# Shaping a nanobody interface against a DUF411 protein

The site on this bacterial DUF411 domain-containing protein posed a problem of mixed chemistry. Leucine, methionine and proline side chains lay among charged residues and exposed backbone, so a binder had to cover nonpolar surface without stranding polar groups. All structures and binding effects described here were computed rather than measured, and may be mistaken.

Target sequence: MHVYKTETCGCCSLWVEHMEAAGFEVTVENLSNADLMALKERHGIPLELTSCHTALAGGYVFEGHIPAQSVKSFLEDSPEVAGLAVPGMPLGSPGMEHPRPQPYDVIAFDGKGNRTVFAHIDPR

Starting nanobody: EVQLVESGGGLVQPGGSLRLSCAASGSIFGFTNMAWYRQAPGKGRELVAGIVVYFMTMYADSVKGRFTISRDNAKNTLYLQMNSLRPEDTAVYYCAFYDFGSSTGSVKDYWGQGTLVTVSS

Modelled complex:
Amino acid sequence: MHVYKTETCGCCSLWVEHMEAAGFEVTVENLSNADLMALKERHGIPLELTSCHTALAGGYVFEGHIPAQSVKSFLEDSPEVAGLAVPGMPLGSPGMEHPRPQPYDVIAFDGKGNRTVFAHIDPR
Amino acid sequence: EVQLVESGGGLVQPGGSLRLSCAASGSIFGFTNMAWYRQAPGKGRELVAGIVVYFMTMYADSVKGRFTISRDNAKNTLYLQMNSLRPEDTAVYYCAFYDFGSSTGSVKDYWGQGTLVTVSS
Repeated sequence: MHVYKTETCGCCSLWVEHMEAAGFEVTVENLSNADLMALKERHGIPLELTSCHTALAGGYVFEGHIPAQSVKSFLEDSPEVAGLAVPGMPLGSPGMEHPRPQPYDVIAFDGKGNRTVFAHIDPR
Repeated sequence: EVQLVESGGGLVQPGGSLRLSCAASGSIFGFTNMAWYRQAPGKGRELVAGIVVYFMTMYADSVKGRFTISRDNAKNTLYLQMNSLRPEDTAVYYCAFYDFGSSTGSVKDYWGQGTLVTVSS
């Protein structure tokens, strides 16, 4: 798994640790804000699904604070879509641990504007 | 439910400036991602500028250095300051807000009606 983030993104680094703890082999590349946004556009990540970091694995895009279990389940299924996203930085998502967590969705997207709920997560 | 209303469009000469406003009927504090899009006659809708993850700004290459996106949470308004306008900036400009509503289990899109910007001498 190759992760793109900014050098100073603390929550991105915590997400990388979450993925490593789950058994993923992770490499990291730090980009400027401008280069990271250009990379997201190049990979077809819609603005509405954009988060602070982008991971590539198995020919898929993984955008944002996705639970490692969702990534594992998705890769096992090997669906014909572009990837998964957790838009924004929901409190209680991996790397965003908080005493007042919120529910959030893991979204599958195909790069053609189609979006489906892959998983609903309630960290409360 | 949030309603969005764009304003500030109009006819302007090349090199001129306009400030677009997108007024929301409710609080915008909880929206992480929001954007301005535009659609010229006979073309697809394209991203102009966005705010993602509450604060990170992004711009299309064609507007970089000329346009500035901003938000005012106290006024529940998204702005687009457009300077050094060119004829190719002529389009209907739309604002969009994205709600990652966990209780509904889906991402919900909010769009305004659009405001026309015409850049012509």

Residues are numbered sequentially along each chain, without an antibody scheme. Initially, the binder's CDR1 met the target backbone at L47 and T50, CDR2 covered target M37 and M89, and CDR3 reached from target E48 to R115. This design was the first running best.

## 1. M58->F/S102->L

With M58->F/S102->L, the modelled interaction became weaker. Binder M58 in CDR2 had rested against target M37 and L47, while S102 in CDR3 hydrogen-bonded to the backbone of target P103. Phenylalanine is more rigid and leucine lacks a hydroxyl, but no reliable pose emerged to show which mattered.

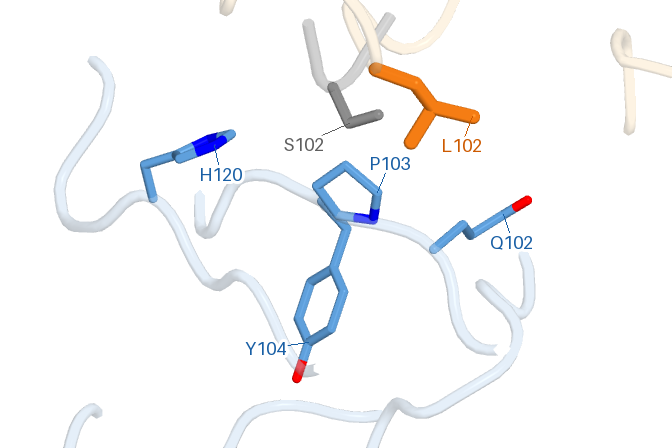
S102->L is shown near target Q102, P103, Y104 and H120, with the old side chain gray, the new one orange and target residues blue. Dashes in these pictures mark polar contacts in a single prediction; a bond that most other predictions lack is treated as absent in the text.

## 2. Y54->E/Y98->N

The changes Y54->E/Y98->N weakened the modelled interaction. Binder Y54 in CDR2 had contacted target M89, and Y98 in CDR3 had covered target L47 and E48. Smaller polar residues probably surrendered some of this packing, although the new complex could not be placed with confidence.

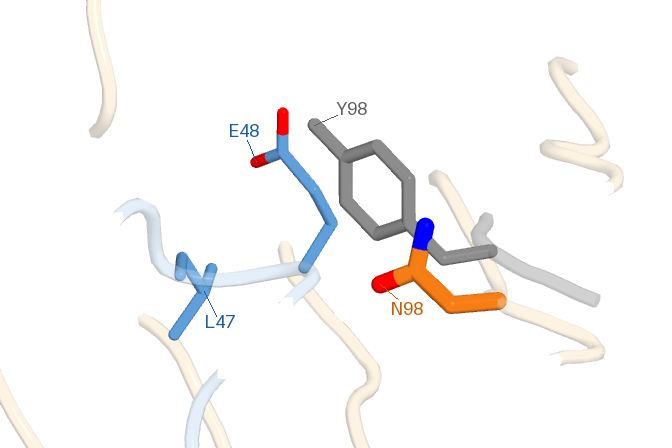
Y98->N is shown beside target L47 and E48.

## 3. M34->L/Y98->R

A much weaker modelled interaction followed M34->L/Y98->R. Binder M34 in CDR1 had only grazed target L47, whereas Y98 lay against both that leucine and target E48. Arginine could in principle pair with the glutamate, but the pose was too uncertain to support this or separate the changes.

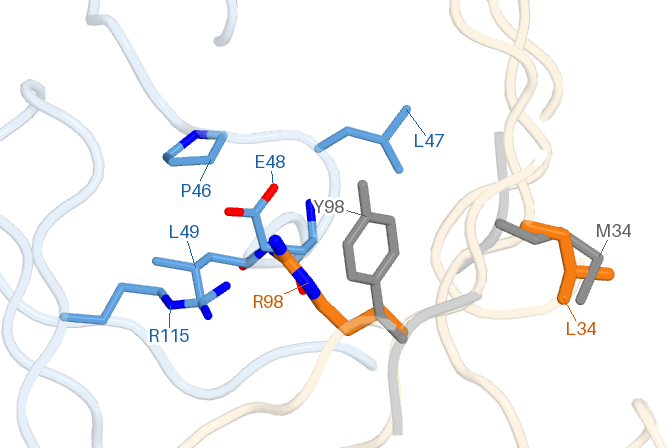
M34->L/Y98->R is laid onto the earlier pose, near target L47, E48 and R115.

## 4. N33->S

On its own, N33->S made the modelled interaction weaker. This CDR1 asparagine had hydrogen-bonded to the backbone of target L47 and T50. Serine is also polar but may have been too short to bridge them; no dependable pose was obtained.

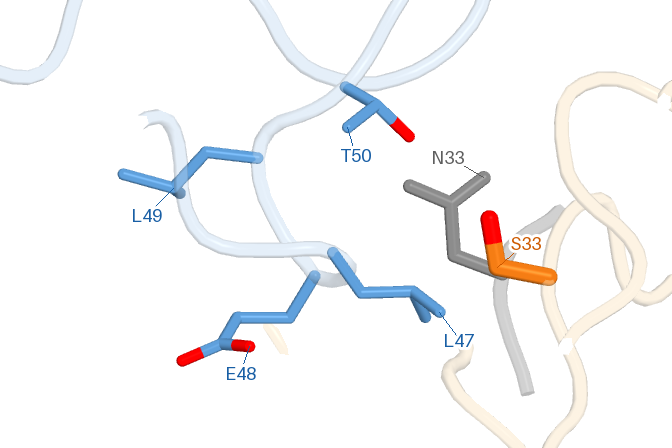
N33->S is shown with target L47 through T50.

## 5. F100->T/S102->T

After F100->T/S102->T, the modelled interaction was about the same, and neither change was kept. In CDR3, T100 retained phenylalanine's contact with target P87 but lost E48, while T102 merely brushed target P103 without the earlier hydrogen bond. Binder V53 gained contact with target C52, perhaps compensating.

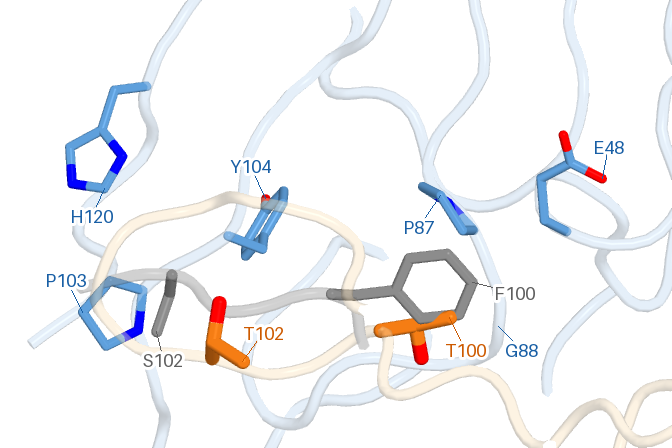
F100->T/S102->T is shown near target E48, P87 and P103.

## 6. S102->W/V107->M

The pair S102->W/V107->M left the modelled interaction essentially unchanged and was not retained. Binder W102 exchanged target P103 for P90 and Y104, and M107 in CDR3 added target L49 to valine's contact with I107. Hydrogen bonds from binder S102 and S106 disappeared, possibly offsetting the extra packing.

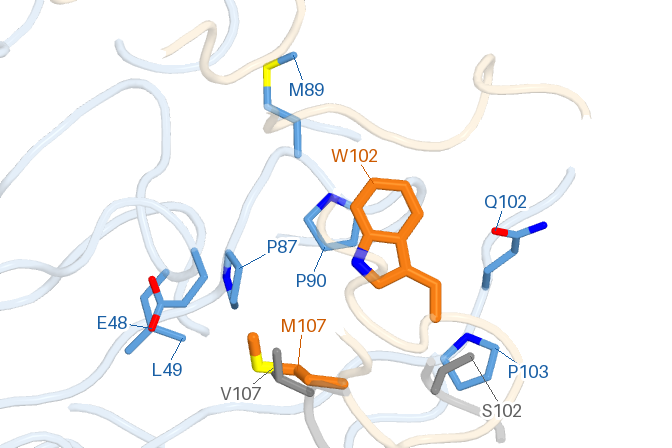
S102->W/V107->M is shown near target L49, P90 and P103.

## 7. N33->R

With N33->R, the modelled interaction became much weaker. A long, charged side chain replaced the compact amide that had bonded to the target backbone at L47 and T50. Arginine plausibly fitted that space poorly, though no trustworthy pose was available to confirm it.

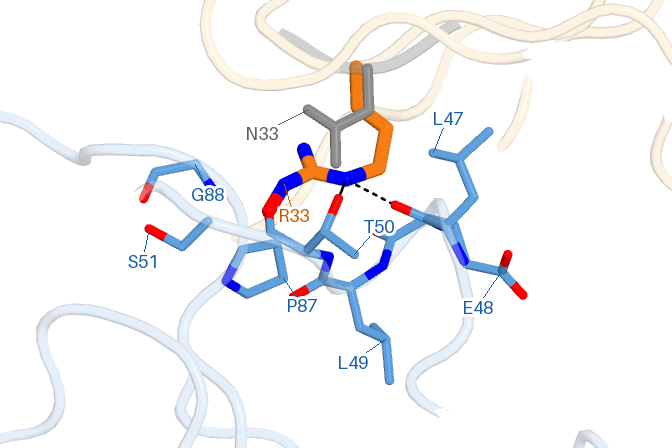
N33->R is shown near target L47, T50, S51 and G88.

## 8. N33->Q/F100->I

The design carrying N33->Q/F100->I had a weaker modelled interaction. Glutamine preserved the binder's amide but extended it by one carbon, which may have misaligned it with the target backbone. Isoleucine removed the ring beside target E48 and P87. The pose was uncertain, and neither effect was isolated.

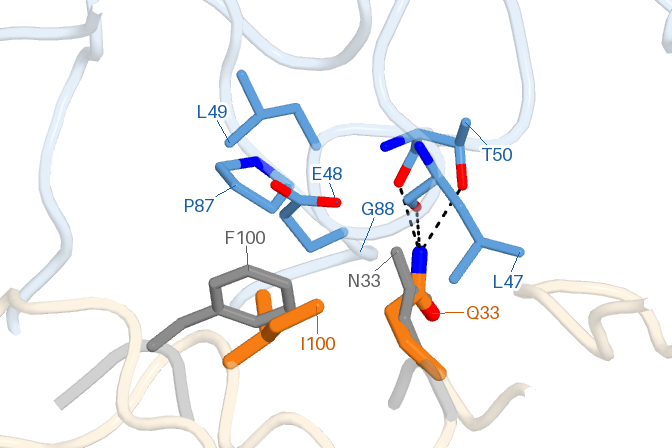
N33->Q/F100->I is shown near target L47, E48, T50 and P87.

## 9. S106->H

The modelled interaction held roughly steady with S106->H, so serine stayed. In CDR3, the backbone of S106 had hydrogen-bonded to target D105, and H106 bonded to the same residue. One polar link apparently replaced another, and added contacts with target C52 and G88 brought no clear benefit.

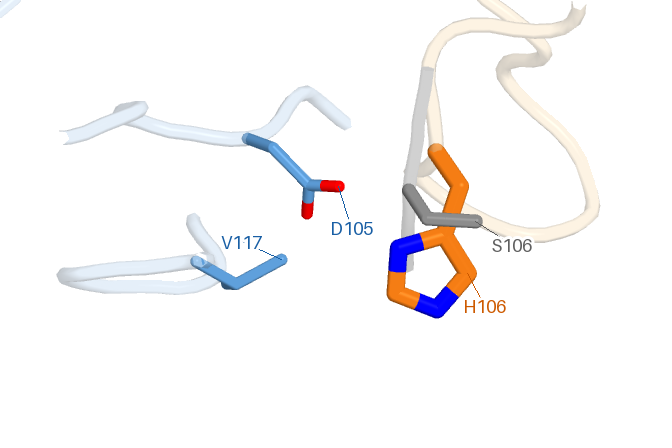
S106->H is shown with target D105 and V117.

## 10. Y98->L/S102->V

Introducing Y98->L/S102->V weakened the modelled interaction. The binder lost both the aromatic ring over target L47 and E48 and the hydroxyl beside target P103, and its placement became unreliable. Because other replacements of S102 had been tolerated in designs 5 and 6, losing tyrosine was the likelier, though unproven, cause.

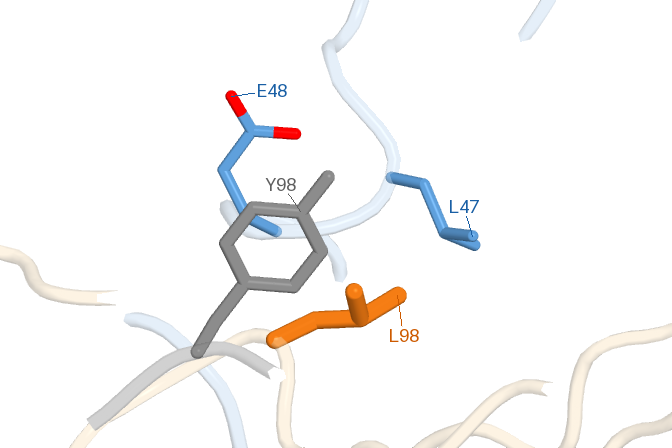
Y98->L is shown beside target L47 and E48.

## 11. V107->L

With V107->L, the modelled interaction became stronger, and this design became the running best. Binder valine had contacted target I107; leucine also reached target E48 and R115. Its extra carbon probably improved packing against the nonpolar stems of those charged residues, outweighing the lost hydrogen bond between binder S106 and target D105.

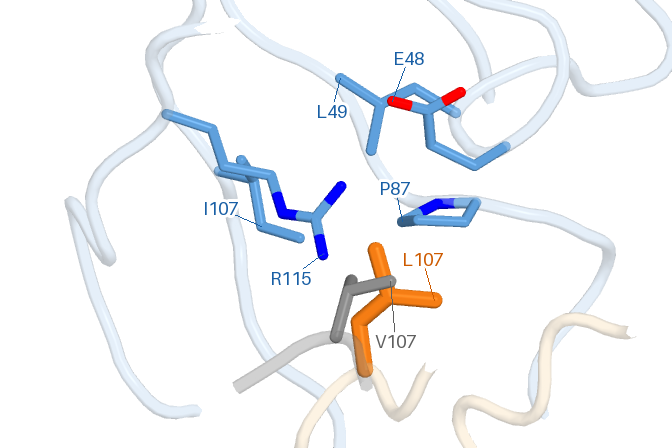
V107->L is shown near target E48, I107 and R115.

## 12. T32->V/M58->R

Adding T32->V/M58->R strengthened the modelled interaction, and both changes were carried forward. Binder R58 preserved methionine's contacts with target M37 and L47 while forming a salt bridge to target E41. In CDR1, T32 had skimmed target G88, and V32 had no consistent partner. Arginine's long stem and charged tip offered the readiest explanation, although it was never tested alone.

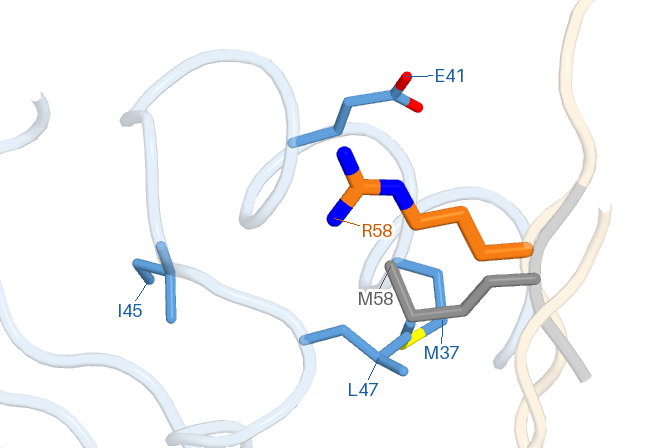
M58->R is shown with target M37, E41, I45 and L47.

## 13. F100->Y/L107->I

Relative to the new running best, F100->Y/L107->I gave a weaker modelled interaction. Binder Y100 gained a hydrogen bond to the backbone of target E48 but lost contact with G88. Binder L107 had by now leaned mainly on target R115, which isoleucine scarcely reached. Branching nearer the backbone may have cost more packing than the new bond repaid.

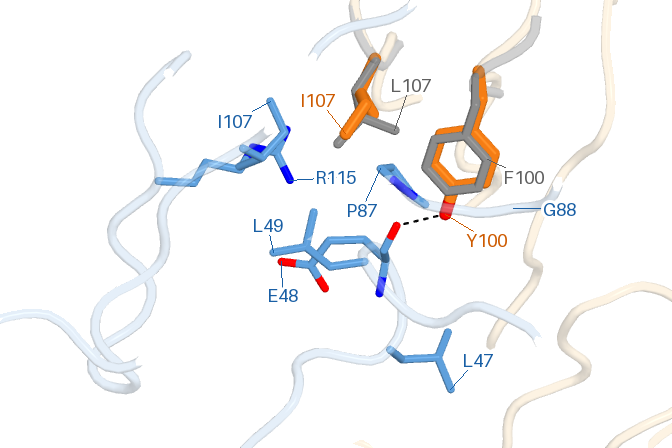
F100->Y/L107->I is shown near target E48, P87, I107 and R115.

## 14. L107->K

The single change L107->K made the modelled interaction much weaker. Lysine still lay against target R115 but brought a positive charge close to it. The salt bridge from binder D109 to R115 vanished, as did the contact between binder Y54 and target C9. Charge repulsion was the likely cause.

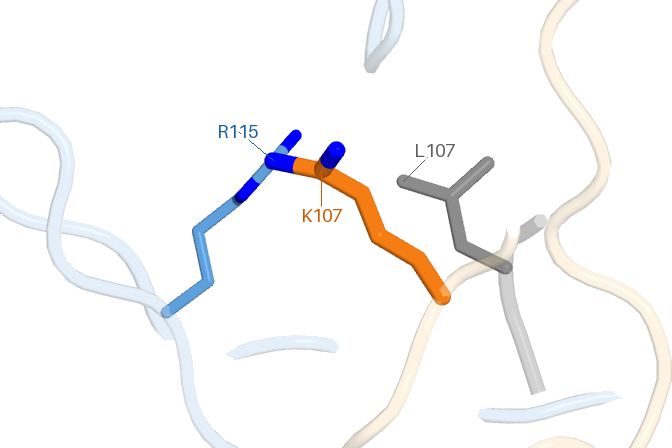
L107->K is shown beside target R115, with the old binder laid onto the new pose.

## 15. G105->A/L107->R

Under G105->A/L107->R, the modelled interaction weakened sharply. G105 in CDR3 had lightly touched target P103, Y104 and D105, and alanine may have restricted the loop. Arginine presumably repeated lysine's conflict with target R115, but neither idea could be checked without a reliable pose.

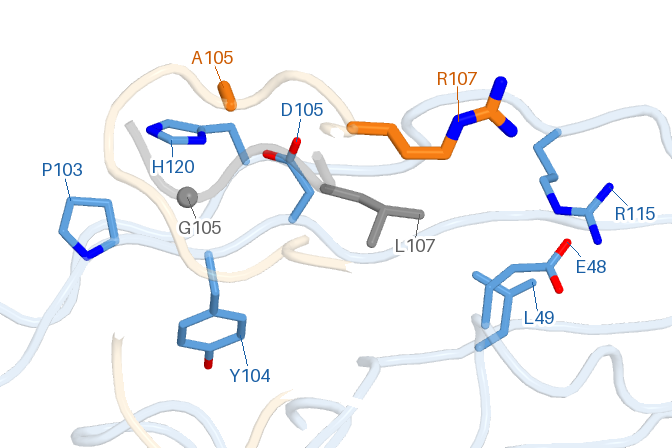
G105->A/L107->R is shown near target P103, Y104, D105 and R115.

## 16. F55->D/D99->R

The changes F55->D/D99->R made the modelled interaction much stronger and entered the running best. Neither binder position, in CDR2 and CDR3 respectively, held a persistent target contact before or after, so direct contacts did not explain the gain. Neighbouring F100 newly engaged target P90, Y104 and D105, while binder D109 lost its salt bridge. CDR3 may have resettled, but neither change could be credited individually.

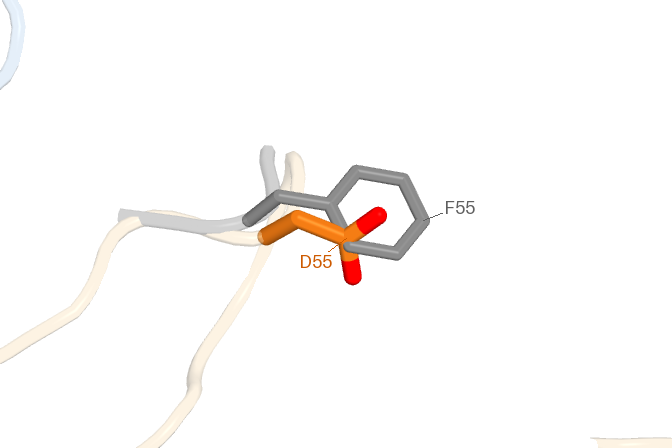
F55->D is shown with no target residue close enough to draw.

## 17. M34->I/G50->S

With M34->I/G50->S, the modelled interaction was much weaker. Both original binder residues had grazed target L47; I34 withdrew, while S50 in CDR2 pressed against it. Hydrogen bonds from binder N33 to target E48 and binder T104 to target H120 were lost, suggesting that altered packing had shifted the interface.

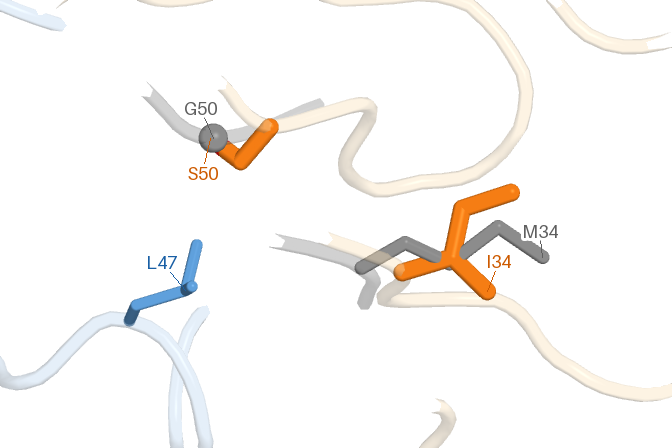
M34->I/G50->S is shown beside target L47.

## 18. S102->T/K108->L

Little changed in the modelled interaction with S102->T/K108->L, and the running best stood. Binder T102, like serine, made only glancing contact with target P103 and R124. Position 108 in CDR3 had no steady partner as either residue, consistent with a peripheral role.

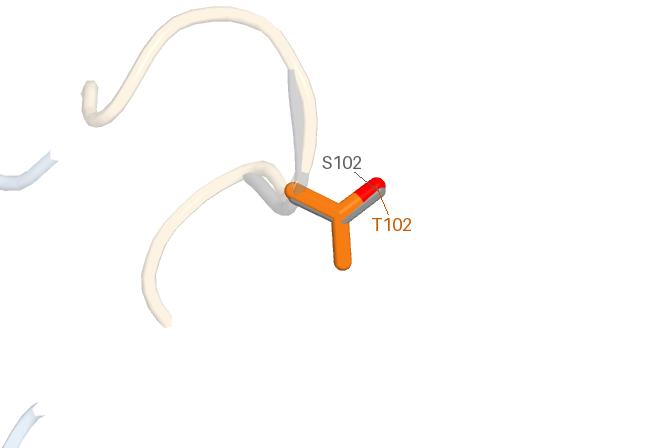
S102->T is shown with no target residue near enough to draw.

## What the predictions favored

The best design overall was design 16, which carried T32->V/F55->D/M58->R/D99->R/V107->L. Its interface was confidently modelled, and its predicted interaction was much stronger than that of the start.

Final nanobody: EVQLVESGGGLVQPGGSLRLSCAASGSIFGFVNMAWYRQAPGKGRELVAGIVVYDMTRYADSVKGRFTISRDNAKNTLYLQMNSLRPEDTAVYYCAFYRFGSSTGSLKDYWGQGTLVTVSS

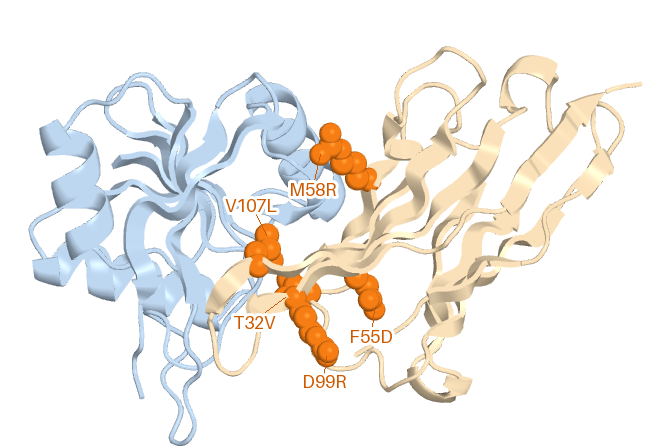
The whole final complex is shown with the target pale blue, the binder pale orange and side chains differing from the start as orange spheres.

The predictions favored nonpolar packing supported by well-placed polar groups. Binder N33 supplied a compact amide to the backbone of target L47, E48 and T50, while R58 paired with target E41. In CDR2, V52, V53, Y54 and M56 covered the surface around target M37, C52 and M89. In CDR3, aromatic Y98 met target E48, F100 lay against target P87, P90 and Y104, and L107 contacted target P87 and I107. The backbone of binder T104 and G105 bonded to target H120 and D105. Binder D55 and R99 were favored as a pair, apparently indirectly.

Predicted binding suffered in every design that replaced binder N33 or Y98, and when M34 and G50 changed together. The models therefore favored retaining those residues, offering arginine to target E41, and placing leucine at binder position 107, where a positive charge near target R115 was best avoided.